Biochemist: The target is a bacterial NUDIX hydrolase: MAAGEPEVVAAGGILIRPGPAGPEVLVVHRPRYDDWSFPKGKQDPGETPEQTARREVGEETGITATLGPYLGVVRYRDHCDQPKVVHYWQMAPGPEPPVAPDDEVDRLLWCAPEAAARLLTYPHDRALLGRLEGHR

The starting minibinder is: GEEEARLIAAIAAVIRILLRQGSIKVLASFYRRVGPPEYRRAVQSLLREVDGGSEEARRLRQALEIADSVREAERRRAR

Structural biologist: All structures and binding changes discussed here are computed predictions, not laboratory measurements.

Biochemist: Is R6P+V34L predicted to compromise binding relative to the start, our first baseline?

Structural biologist: Yes, severely. In the baseline, binder R6 forms a salt bridge with target E114, while V34 touches target R118 and hydrogen-bonds to it through its backbone. The variant has no reliable placement. Proline removes the charge and may distort helix 1, but either mutation could be responsible.

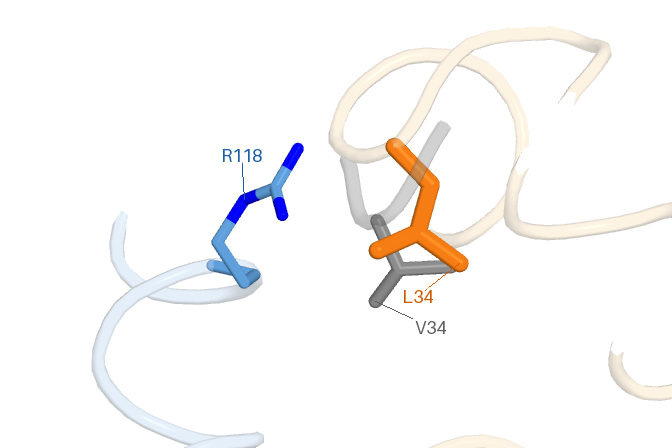
V34L beside target R118, with the old side chain gray, the new one orange and target residues blue. Only one of the repeated predictions is pictured each time, with dashes for its possible hydrogen bonds; a bond that most other predictions lack is treated as absent in the text.

Biochemist: Is the binder expected to bind better with F30L?

Structural biologist: Yes, better, and this becomes the baseline. Both side chains rest against target L119 from helix 2, while binder V34 loses its packing against target R118. The smaller leucine may fit more comfortably, though the contacts don't establish why.

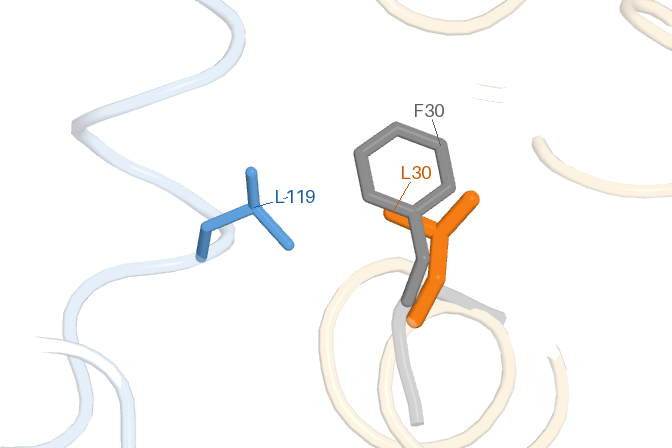
F30L beside target L119.

Biochemist: Rate the prediction for V14D+L18M: helps, hurts or neutral?

Structural biologist: It hurts badly. On helix 1, V14 lies against target L109 and L18 against target R107; after mutation, the binding arrangement is uncertain. Burying aspartate's charge beside a leucine is plausibly costly, although methionine may contribute.

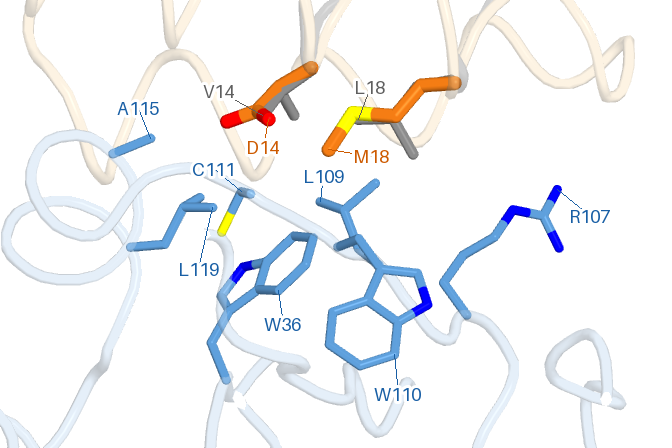
V14D+L18M overlaid on the baseline pose, near target R107, L109 and C111.

Biochemist: Does A10K+E38M compromise modelled binding?

Structural biologist: Yes, greatly. A10 on helix 1 grazes target A112 and A115, and E38 on helix 3 forms a salt bridge with target R118. No dependable complex emerges for the variant. Lysine may crowd the interface, and methionine cannot keep the charge pair.

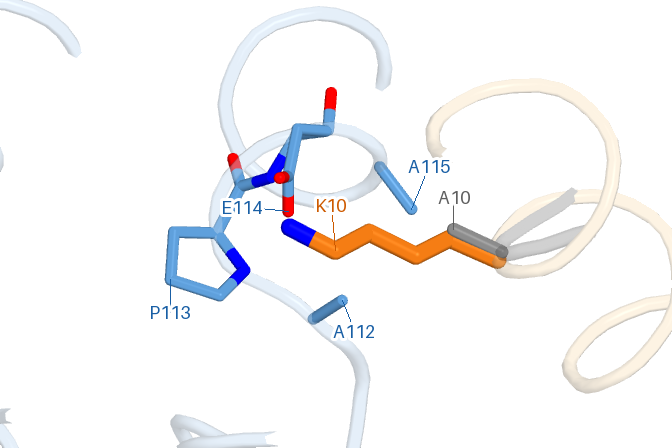
A10K overlaid on the baseline pose, near target A112 and A115.

Biochemist: Is predicted binding better with R33E?

Structural biologist: No, far worse. From helix 2, R33 leans on target W36 and L119 and hydrogen-bonds to the target backbone at R118, L119 and L120. Glutamate might seem a better neighbour for the target's nearby R126, yet the variant cannot be placed convincingly. Arginine's ability to donate hydrogen bonds probably outweighs the repulsion.

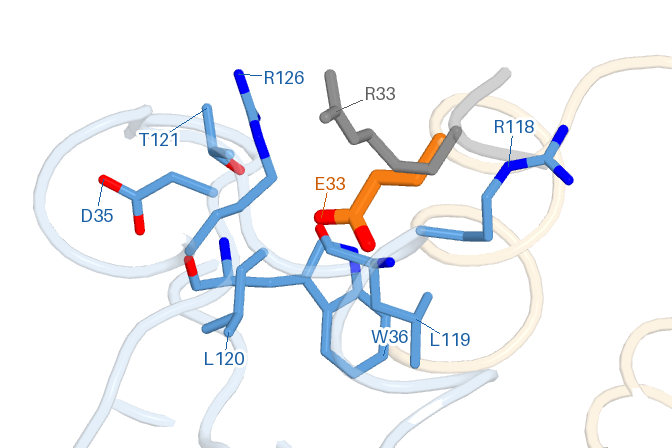
R33E overlaid on the baseline pose, near target W36, L119 and R126.

Biochemist: How does V34I rate in the predictions?

Structural biologist: Neutral, so the baseline keeps valine. This helix 2 position retains its backbone hydrogen bond to target R118, and isoleucine adds packing against that residue with no evident benefit.

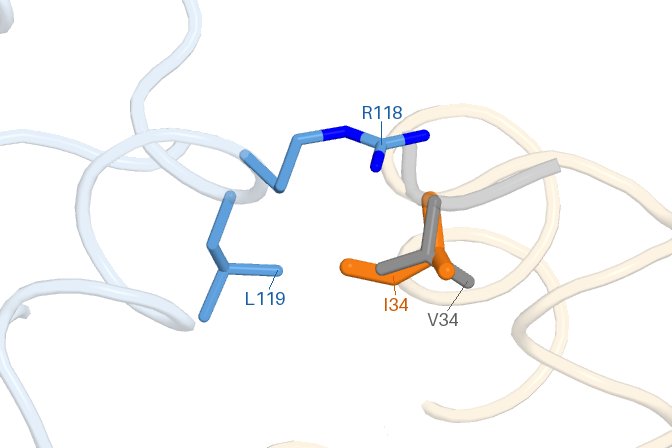
V34I beside target R118 and L119.

Biochemist: Is L18R expected to compromise binding?

Structural biologist: Yes, by a wide margin. Binder L18 sits against target R107, whereas the arginine variant has no trustworthy position on the target. Repulsion between the two arginines is a likely reason.

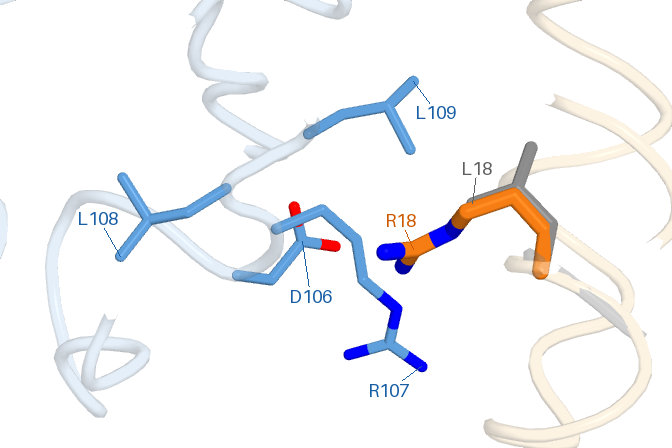
L18R overlaid on the baseline pose, near target R107 and L109.

Biochemist: Does I17Q+V26L give better computed binding?

Structural biologist: Yes, better, and both enter the baseline. On helix 1, Q17 keeps isoleucine's contact with target L109, adds one with W110 and hydrogen-bonds to that tryptophan's backbone. On helix 2, L26 trades target W36 for H29 while keeping R107.

Nearby contacts shift too: binder A10 gains target A115, binder V14 moves from L109 to C111, binder L18 moves from R107 to L109, and binder L30 eases away from L119. The new hydrogen bond is an appealing explanation, but neither mutation appears alone.

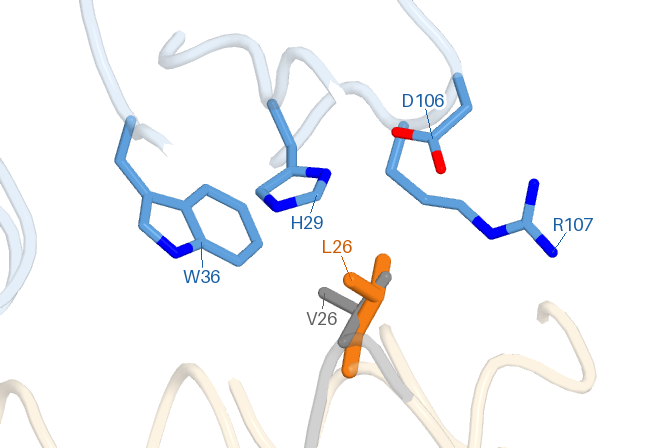
V26L among target H29, W36 and R107.

Biochemist: Is R6M+G22Y predicted to help, hurt or make no difference?

Structural biologist: It hurts greatly. Binder R6's salt bridge to target E114 gives way to a faint methionine contact. In the binder's loop, G22 skims target R107, while Y22 finds no lasting partner. Binder V14, Q21 and S23 also lose contacts, suggesting disruption beyond the missing charge pair.

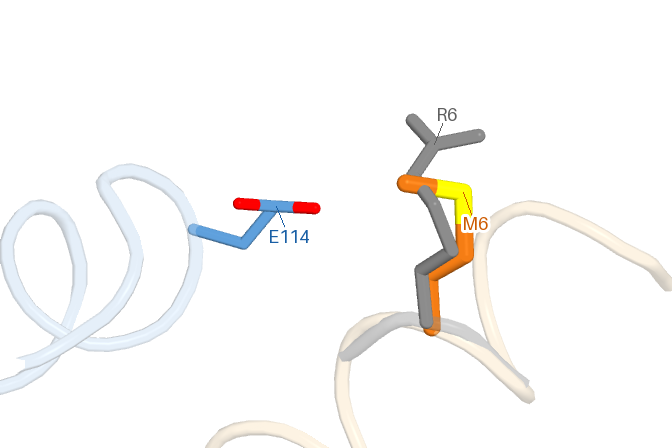
R6M beside target E114.

Biochemist: Does L7V+R33L compromise predicted binding?

Structural biologist: Yes, severely. L7 on helix 1 normally lies against target E114 and R118, and binder R33 holds the target backbone. The variant's contacts are too uncertain to describe. Valine has less reach, and leucine's side chain cannot donate hydrogen bonds, so both may matter.

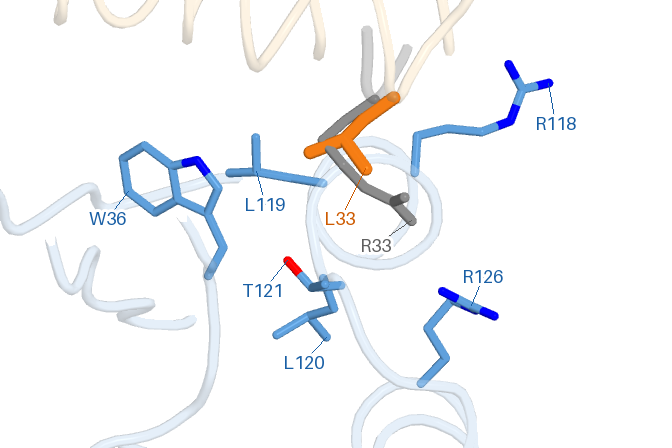
R33L near target W36, R118, L119 and L120.

Biochemist: Should we expect better binding with L30F?

Structural biologist: No, worse, so leucine stays. Binder L30 only brushes target L119 in this baseline, and phenylalanine restores fuller contact. Leucine is therefore favored in both backgrounds, for reasons the contacts leave open. More packing need not mean a better design.

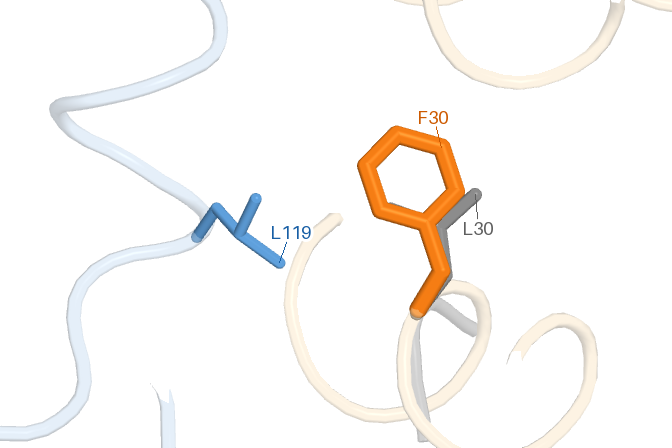
L30F beside target L119.

Biochemist: How do the predictions rate V14F+Q21E?

Structural biologist: The pair hurts badly. Binder V14 touches target C111, while F14 also reaches L109 and A115, and binder A10 loses its A115 contact. Further along helix 1, Q21 touches target R107 and hydrogen-bonds to the backbone of L108; E21 instead forms a salt bridge with R107. The ring may be too bulky, or the charge pair a poor replacement for that backbone bond.

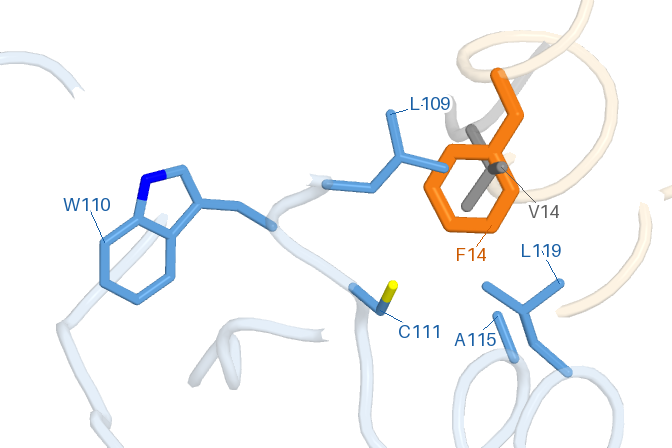
V14F among target L109, C111 and A115.

Biochemist: Does L7N+S23M compromise computed binding?

Structural biologist: Yes, greatly. Binder L7's packing against target E114 and R118 dwindles to a glancing contact with E114. In the loop, M23 still touches target R107 but lacks serine's hydrogen bond. Binder V14 and Q21 also lose their links to target C111 and L108, respectively. Losses at either mutated site could explain the drop.

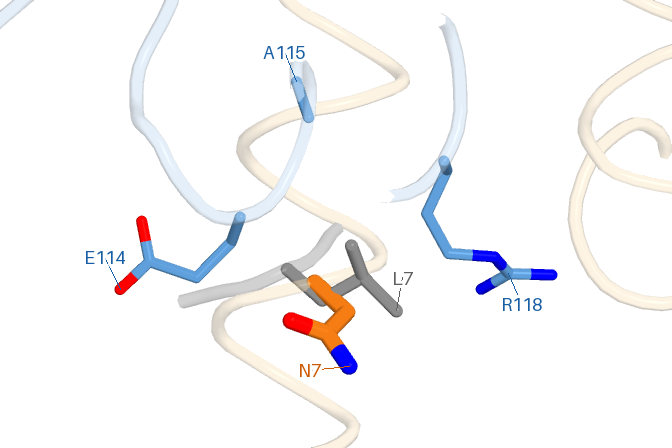
L7N near target E114 and R118.

Biochemist: Is modelled binding better with S23W+S29T?

Structural biologist: No, far worse. Binder S23 hydrogen-bonds to target R107, and S29 on helix 2 to target D34 and W36. The variant yields no credible arrangement. Larger side chains may disturb these close polar contacts, though their separate effects are unknown.

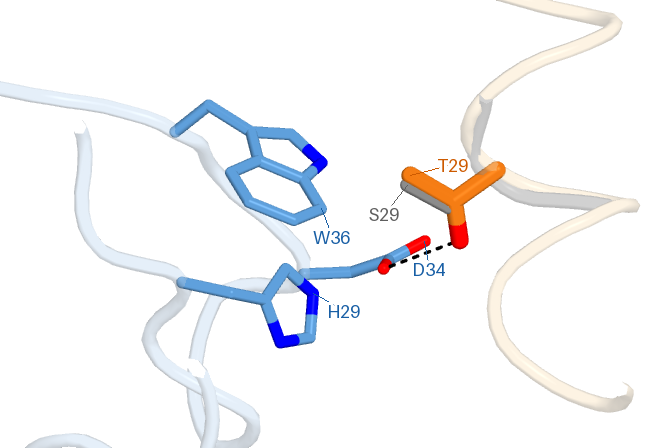
S29T near target H29, D34 and W36.

Biochemist: Rate the prediction for L18V+S23D+L26V+R40E.

Structural biologist: It helps, and the whole set joins the baseline. V18 keeps leucine's contact with target L109. D23 hydrogen-bonds through its backbone to target R107, without serine's packing. The restored V26 touches target W36 as well as H29 and R107. Position 40 on helix 3 has no consistent target contact either way, and binder A10 loosens from target A115.

Added negative charge may suit this arginine-rich surface, but no single mutation can take the credit.

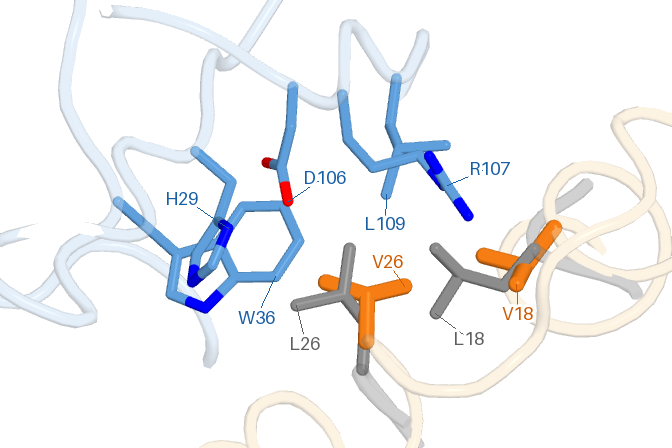
L26V and L18V near target H29, W36, R107 and L109.

Biochemist: Is A10P+I24L+R33M+E38Y expected to compromise binding?

Structural biologist: Yes, it compromises it, so the baseline stands. P10 settles against target A112, which alanine only grazes, and loop residue 24 loses its faint contact with target R107. M33 touches target L119 and T121 but lacks arginine's bonds to the backbone. Y38 replaces the salt bridge to target R118 with packing. These new contacts probably fail to repay the lost polar ones.

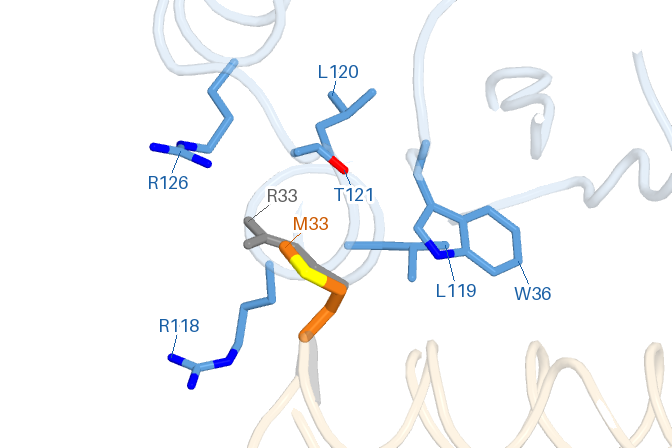
R33M near target L119, L120 and T121.

Biochemist: Which design ranks best overall?

Structural biologist: The current baseline, predicted to bind far better than the start. It carries I17Q+L18V+S23D+F30L+R40E, with position 26 back at valine: GEEEARLIAAIAAVIRQVLRQGDIKVLASLYRRVGPPEYERAVQSLLREVDGGSEEARRLRQALEIADSVREAERRRAR

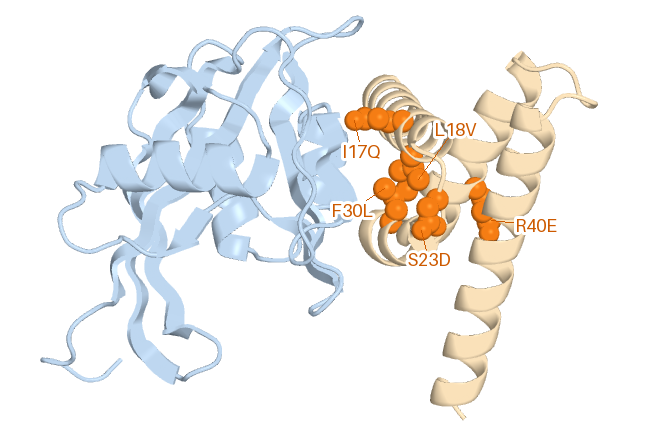
The final complex, with the target pale blue, the binder pale orange and side chains that differ from the start as orange spheres.

Biochemist: What does this target want from a binder?

Structural biologist: The predictions favor side chains that hydrogen-bond to its backbone: binder R33 to target R118 through L120, binder Q17 to W110, and binder Q21 to L108. Of these, only R33 is supported by a single mutation. The best design also keeps salt bridges from binder R6, R32 and E38 to target E114, D34 and R118, respectively, plus the small binder S29 bonded to target D34 and W36.

For packing, they favor modest aliphatic side chains on the binder: leucine at 7 and 30, valine at 14, 18 and 26, and valine or isoleucine at 34.

They disfavor arginine at 18, phenylalanine at 30 and glutamate at 33. Less certainly, because those mutations come in combinations, they also argue against charge or bulk at 10 and 14, large side chains at 23, and giving up the salt bridges at 6 and 38.